# Reshaping a minibinder against a glycerol-3-phosphate responsive antiterminator

Let us begin with an aspartate. It sat on a helix near the start of our target, the glycerol-3-phosphate responsive antiterminator from Lachnospiraceae, and a 64-residue minibinder surrounded it with an arginine, a tryptophan and a leucine. All the structures and binding effects here were computed, and none was measured.

Here is the target: MERRKEREIRELLDGCPVIAAVKDAESLERGIHSDIPLVFVLFGDICSIEEIVEKLKEAGKTVFVHLDLIQGLSGREVAVDFLKARTKADGIISTKINVVNYAEQQGFYTVFRVFLVDTKAYETLVKQRKQIHMDVLEILPGVMPRVIKKLVQSFPIPVIASGLIMEKEDVIEGLKAGAMAISTTNIKVWEM

And here is the starting binder: SLRRIARRWRKFSLDILEGILENLLIRYDATKGRESPIRRWILALIKIVKRLVEEKRREEARRR

Predicted complex (target, then binder):
């Protein structure tokens, strides 16, 4: 109970309409030197993740780690324990409900990541929403304004959009649809 | 802090700032009713982005 998230997630996201999603060493370096305050880490391995997170934290960033993408970490609760013990990560991103729920219990900000490939994926998400202890819902692809709008109306927590963000206009459309932020690996979009 | 947000947002183009404003106005209307910390926070952000939009519109007019 001592690990309290210091800020309400909406205050963090409102300051950050574009989130830097880093996928390699180049984008990590660019993210460190950007003025984007929230960074999603989408790469690394069990040997490197501690250093990756430390570099970002030393640069003053809020850091969320996409646990599923860290090589050598399983999609299991013990991987959450590892990140808690060895890193100063602020949040955990996962596509797995058990990981998200456990990360929430461990005091992380939580992002549930969903690929909305069809209507069934959308319906499943809506049916399961109360079982997912998430601070943020992240949906892919990010260029579906009508779907974003429906989700924002259906969920009491922030919705962010990512995937296929190719131009500034994709960000603008997502924000106008009600996404609280847009996450992208596209460095050109970070510099709008 | 609001100052850091304003400094960051000043670097955005006009169309991004207008998108942020539209997003905030929708959310402000959705919280209509009693005053709340979240509603005050949104209002503060609206005031910031409105000022920045006006500044950018004047800047674009000068470039004509």
């Amino acid at each position: 109970m001592e690990r309290r998230k210091e800020r309400e997630i909406r205050e963090l996201l409102d300051g950050c309409p574009v989130i830097a999603a880093v996928k390699d060493a180049e984008s990590l370096e660019r993210g460190i030197h950007s003025d984007i305050p929230l960074v999603f880490v989408l790469f690394g391995d069990i040997c490197s993740i501690e250093e990756i997170v430390e570099k970002l934290k030393e640069a003053g960033k809020t850091v969320f780690v996409h646990l599923d993408l860290i090589q050598g970490l399983s999609g299991r609760e013990v991987a959450v324990d590892f990140l808690k013990a060895r890193t100063k990560a602020d949040g955990i991103i996962s596509t797995k409900i058990n990981v998200v729920n456990y990360a929430e219990q461990q005091g992380f900000y939580t992002v549930f990541r969903v690929f909305l490939v069809d209507t069934k994926a959308y319906e499943t998400l809506v049916k399961q929403r109360k079982q997912i202890h998430m601070d943020v819902l992240e949906i892919l692809p990010g260029v579906m304004p009508r779907v974003i709008k429906k989700l924002v109306q259906s969920f009491p927590i922030p919705v962010i959009a990512s995937g296929l963000i190719m131009e500034k206009e994709d960000v603008i459309e997502g924000l106008k649809a009600g996404a609280m932020a847009i996450s992208t690996t596209n460095i050109k979009v970070w510099e709008m | 802090s609001l100052r850091r947000i304003a400094r960051r947002w000043r670097k955005f183009s006009l169309d991004i700032l207008e998108g942020i404003l539209e997003n905030l106005l929708i959310r402000y209307d959705a919280t209509k009713g009693r005053e709340s910390p979240i509603r005050r926070w949104i209002l503060a952000l609206i005031k910031i982005v409105k000022r920045l939009v006006e500044e950018k519109r004047r800047e674009e007019a000068r470039r004509r």

That aspartate was the target's D14, and its binder partners were R27 on helix 2, and W41 and L45 on helix 3. Nearby, R8 on the binder's first helix hydrogen-bonded to the target backbone at G15 and D35. Helix 2 also ran along the target's K168, I172, L175 and K176.

Each mutant was made from, and compared with, the best binder up to that point, which I will call the reference.

## E to D at position 35

Changing the binder's E to D at position 35 was predicted to leave binding about the same. The mutation kept the negative charge on a shorter side chain, and neither version of this loop residue made lasting contact with the target. The starting design remained the reference.

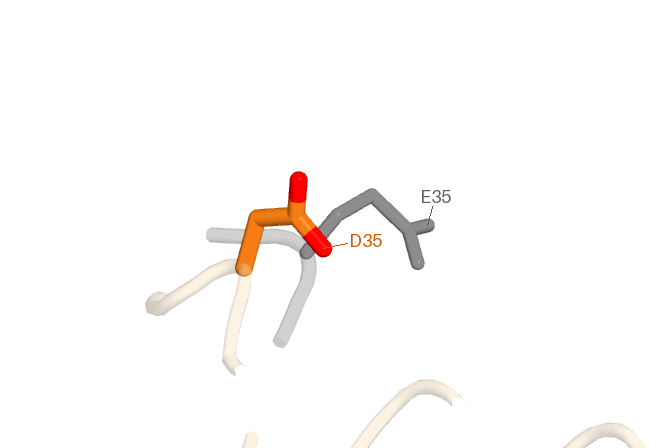
E to D at position 35, with the old side chain in gray and the new in orange; target residues, blue in close-ups, are too distant to appear here. These views use one predicted model apiece and draw its polar contacts as dashes; the discussion ignores those that don't recur across predictions.

## F to Y at position 12

With F to Y at position 12, predicted binding hardly moved. The phenylalanine, in the loop after helix 1, rested against the target's P17, and tyrosine did likewise. Aromatic rings often pair well with proline, and the added hydroxyl apparently made little difference. F12 stayed.

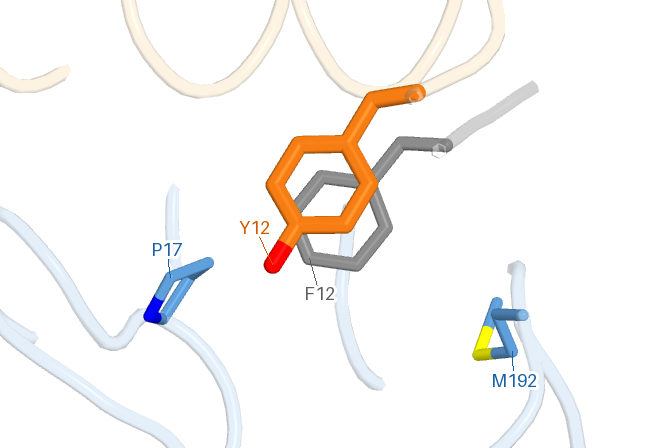
F to Y at position 12, beside the target's P17 and M192.

## R to A at position 62

R to A at position 62 had no appreciable effect on predicted binding. Near the end of helix 3, neither the long, charged arginine nor the small alanine engaged the target consistently. The mutation was not kept.

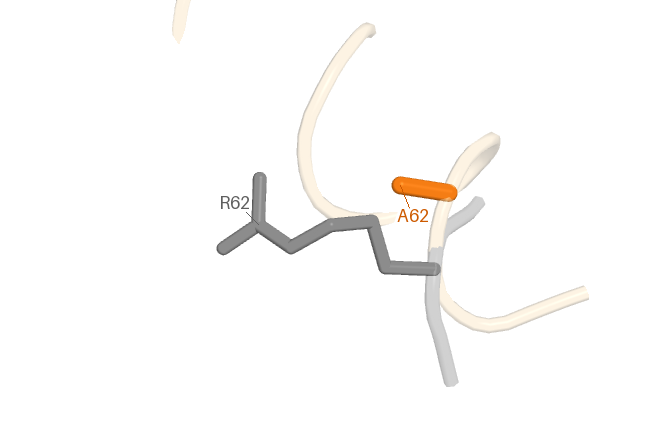
R to A at position 62, with no target residue near enough to show.

## G to A at position 19

The mutation of G to A at position 19 was predicted to strengthen binding. Glycine, here in helix 2, had only grazed the target's L175 and K176, whereas alanine settled against them and against I172. Its methyl group plausibly filled a small hydrophobic gap, and alanine also generally steadies a helix better than glycine. Elsewhere, the binder's R27 came close to the like-charged R10 of the target, but this mutant still became the reference.

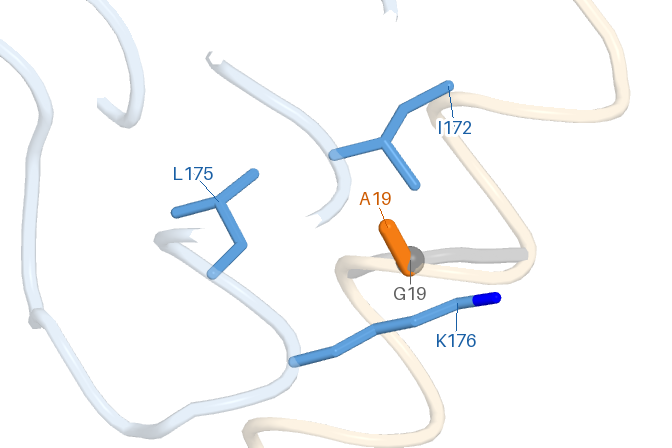
G to A at position 19, with the target's I172, L175 and K176.

## K to L at position 11, E to I at position 22 and N to D at position 23

Together, K to L at position 11, E to I at position 22 and N to D at position 23 were predicted to weaken binding greatly. In the reference, K11 on helix 1 formed a salt bridge with the target's D35. On helix 2, E22 lay against the target's K176, and N23 hydrogen-bonded to the backbone of L175 and A179.

The mutant could not be placed reliably on the target, so any explanation is tentative. Aspartate cannot donate hydrogen bonds as asparagine does, and leucine cannot form a salt bridge, but no single mutation could be blamed. All were discarded.

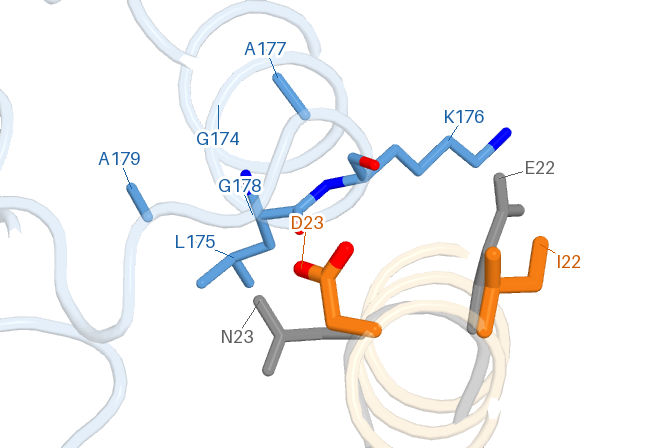
N to D at position 23 and E to I at position 22, overlaid on the earlier design's pose beside target residues G174 through A179.

## I to T at position 38

Binding was predicted to hold roughly steady after I to T at position 38. The isoleucine, on helix 3, had leaned on the target's R10, and the smaller, more polar threonine let that contact go. This suggested that the contact contributed little. The reference kept I38.

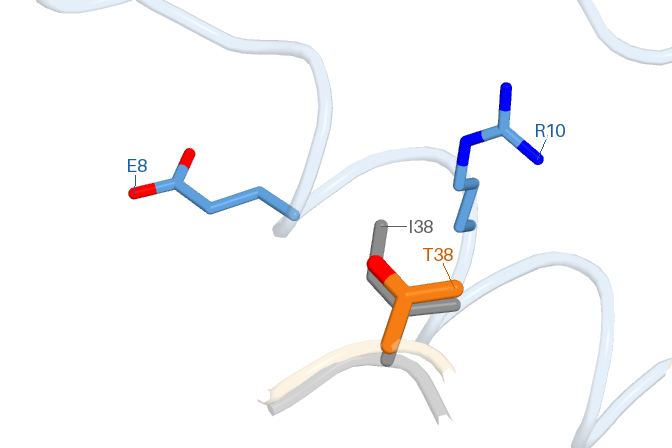
I to T at position 38, near the target's R10.

## I to Q at position 5

I to Q at position 5 was predicted to weaken binding. Isoleucine on helix 1 had sat against the target's G15. Glutamine preserved that contact and added a hydrogen bond to the backbone of the target's E11, so the contacts alone did not explain the loss. Perhaps the new bond failed to repay the cost of taking a polar amide out of water. I5 was retained.

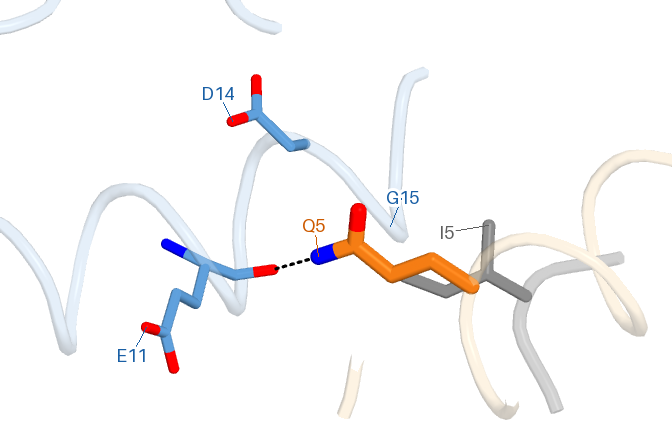
I to Q at position 5, with the target's E11, D14 and G15.

## D to Q at position 15, I to V at position 20 and L to F at position 45

A mutant combining D to Q at position 15, I to V at position 20 and L to F at position 45 was predicted to weaken binding severely. On helix 2, D15 had formed a salt bridge with the target's K168 and touched I172, while I20 just brushed the target's P17 and L175. On helix 3, L45 had rested on the target's D14.

No trustworthy bound arrangement emerged for the mutant. Losing the charge opposite K168 could have mattered, as could crowding D14 with a ring, but the effects could not be separated. The reference stood.

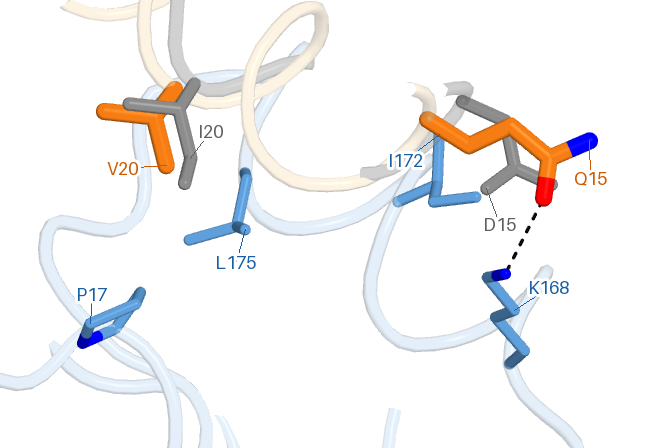
D to Q at position 15 and I to V at position 20, with the target's P17, K168, I172 and L175.

## F to L at position 12, I to G at position 16 and L to I at position 45

Predicted binding weakened sharply with F to L at position 12, I to G at position 16 and L to I at position 45. On helix 2, I16 had nestled among the target's K168, I172 and M192, while glycine made only glancing contact with I172 and M192. The binder's residue 12 shifted from the target's P17 to M192, and I45 stayed on D14.

The changes spread further. The binder's D15 lost its salt bridge and packing, while its W9 met the target's G15 and P17 and its I20 met M192. Removing a hydrophobic side chain from a helix may have let the interface slip, although the glycine was never tested alone. None of these mutations went forward.

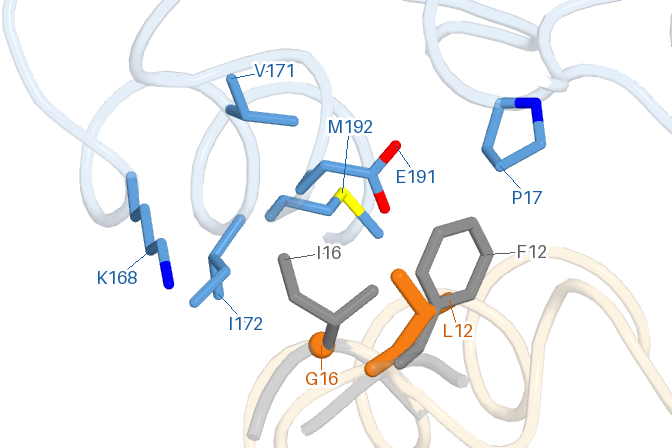
I to G at position 16 and F to L at position 12, among target residues including P17, K168, I172 and M192.

## A to Y at position 19

A to Y at position 19 was predicted to weaken binding by a wide margin. Alanine had fitted against the target's I172, L175 and K176, but with tyrosine the binder's placement became uncertain. Most likely, a space suited to a methyl group could not hold an aromatic ring. A19 stayed.

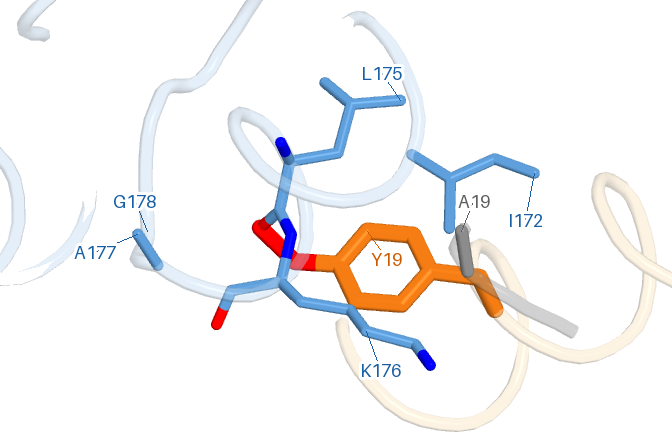
A to Y at position 19, with the target's I172 and L175 through G178.

## A to K at position 19

For A to K at position 19, the prediction was much weaker binding. Alanine's close fit against the same target residues gave way to a complex that could not be modelled with confidence. Lysine is flexible, but it probably brought too much length, along with a positive charge beside hydrophobic side chains and the target's K176. The reference again kept alanine.

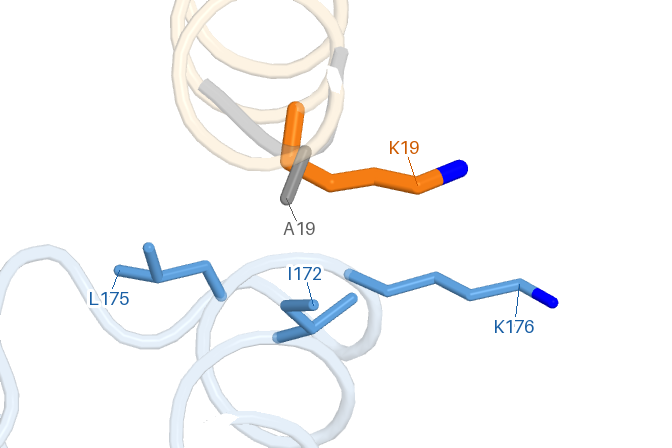
A to K at position 19, with the target's I172, L175 and K176.

## N to S at position 23

Changing N to S at position 23 was predicted to strengthen binding. Serine preserved asparagine's hydrogen bonds to the target backbone at L175 and A179, and also tucked against G178. Making those bonds with a shorter side chain may have let helix 2 sit more snugly.

Elsewhere, the binder's I26 reached the target's A177, its I5 reached D14, and its W9 hydrogen-bonded to the D14 backbone. In exchange, the binder's D15, A19 and W41 lost packing against the target's K168, K176 and D14, respectively. This mutant, carrying A19 and S23, became the reference.

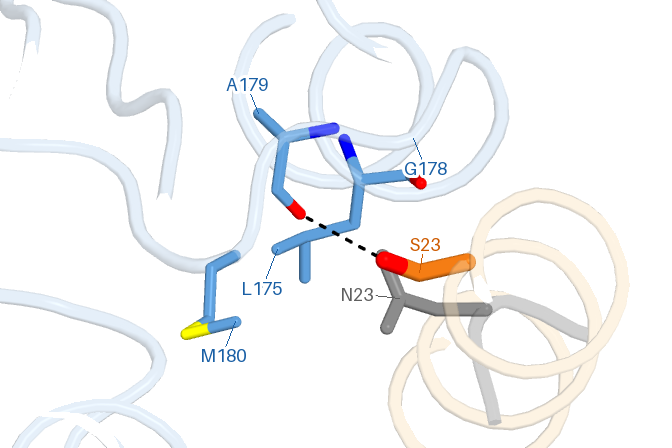
N to S at position 23, with the target's L175, G178, A179 and M180.

## R to F at position 8

A large weakening of binding was predicted for R to F at position 8. From helix 1, arginine had hydrogen-bonded to the target backbone at G15 and D35, formed a salt bridge with D35 and lain against P37. Phenylalanine touched the same residues but offered neither charge nor hydrogen bonds, and the binder's I5 lost its contact with D14. Covering this patch was apparently no substitute for satisfying its polar groups. R8 was kept.

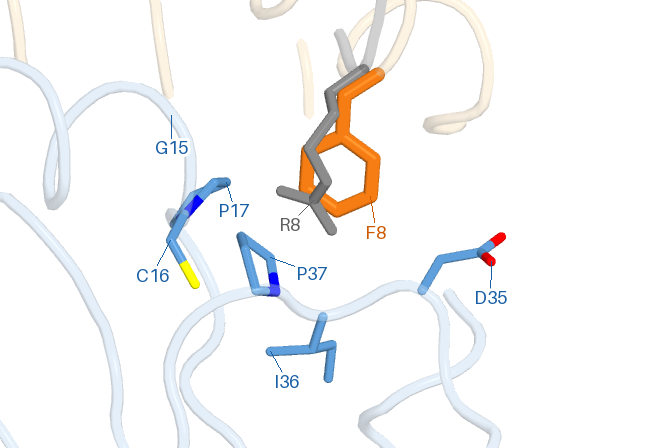
R to F at position 8, with target residues G15 through P17 and D35 through P37.

## S to P at position 13, S to G at position 36 and W to H at position 41

The combination of S to P at position 13, S to G at position 36 and W to H at position 41 was predicted to strengthen binding. In the first loop, S13 had hydrogen-bonded to the target's K168, whereas proline only skimmed K168 and M192. Position 36, in the next loop, had no persistent target contact either way. On helix 3, histidine kept tryptophan's hydrogen bond to the target's D14 but gave up its contact with E11. The binder's K11 also lost its salt bridge to D35.

Since contacts were mostly lost, they did not account for the gain. Proline and glycine might have favored useful loop shapes, but no mutation could be credited individually. All three entered the reference.

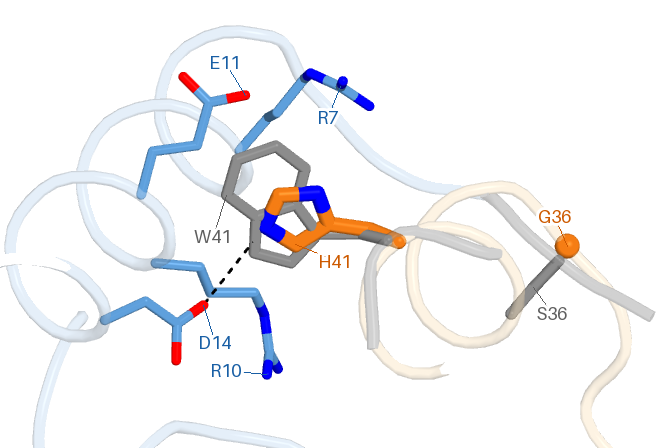
W to H at position 41 and S to G at position 36, with target residues including R10, E11 and D14.

## I to Q at position 26

Predicted binding weakened with I to Q at position 26. Isoleucine on helix 2 had covered the target's A177 and G178, and glutamine held on only to G178. A nonpolar side chain seemed the better match for these small residues, even though the binder's A30 gained contact with the target's V152. I26 stayed.

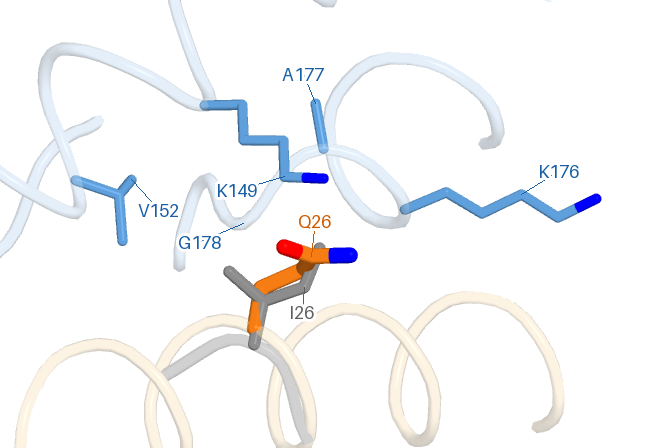
I to Q at position 26, with the target's K149, V152, K176, A177 and G178.

## The final design and its interface

The best design overall carried S to P at position 13, G to A at position 19, N to S at position 23, S to G at position 36 and W to H at position 41. It was predicted to bind far better than the starting design, with a confidently modelled interface.

Here is its sequence: SLRRIARRWRKFPLDILEAILESLLIRYDATKGREGPIRRHILALIKIVKRLVEEKRREEARRR

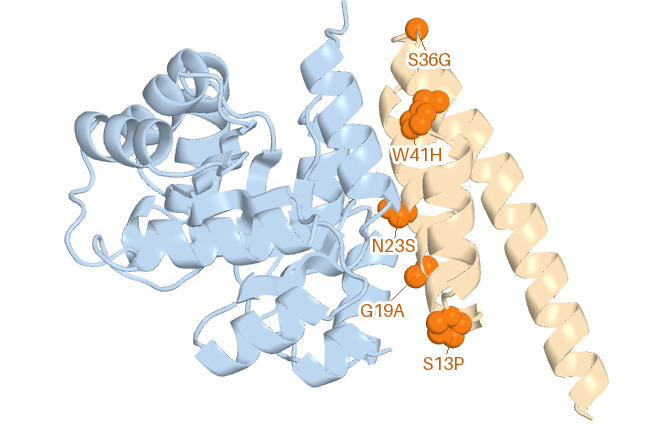
The whole final complex, with the target in pale blue, the binder in pale orange and the side chains that differ from the start as orange spheres.

So what did this target want? Along its stretch from I172 to A179, the predictions favored small side chains on binder helix 2: alanine at position 19, and serine at position 23 to hydrogen-bond with the backbone. Around the target's G15 and D35, they favored arginine at position 8, with its charge and hydrogen-bond donors. At positions 5 and 26, which lay over glycine and alanine on the target, they preferred isoleucine to glutamine.

Other preferences were less certain. The binder's D15 paired with the target's K168, and I16 supplied hydrophobic packing beside it, but both were changed only in combinations. Either phenylalanine or tyrosine at position 12 suited the target's P17. And our opening aspartate, D14, ended up held by a salt bridge from R27, hydrogen bonds from W9 and H41, and packing from I5 and L45.

Above all, the predictions favored avoiding a bulky or long, charged side chain at position 19 and a nonpolar ring at position 8, and they argued for caution with any combination that removed the charge at position 15, stripped the side chain from position 16 or put an acid at position 23.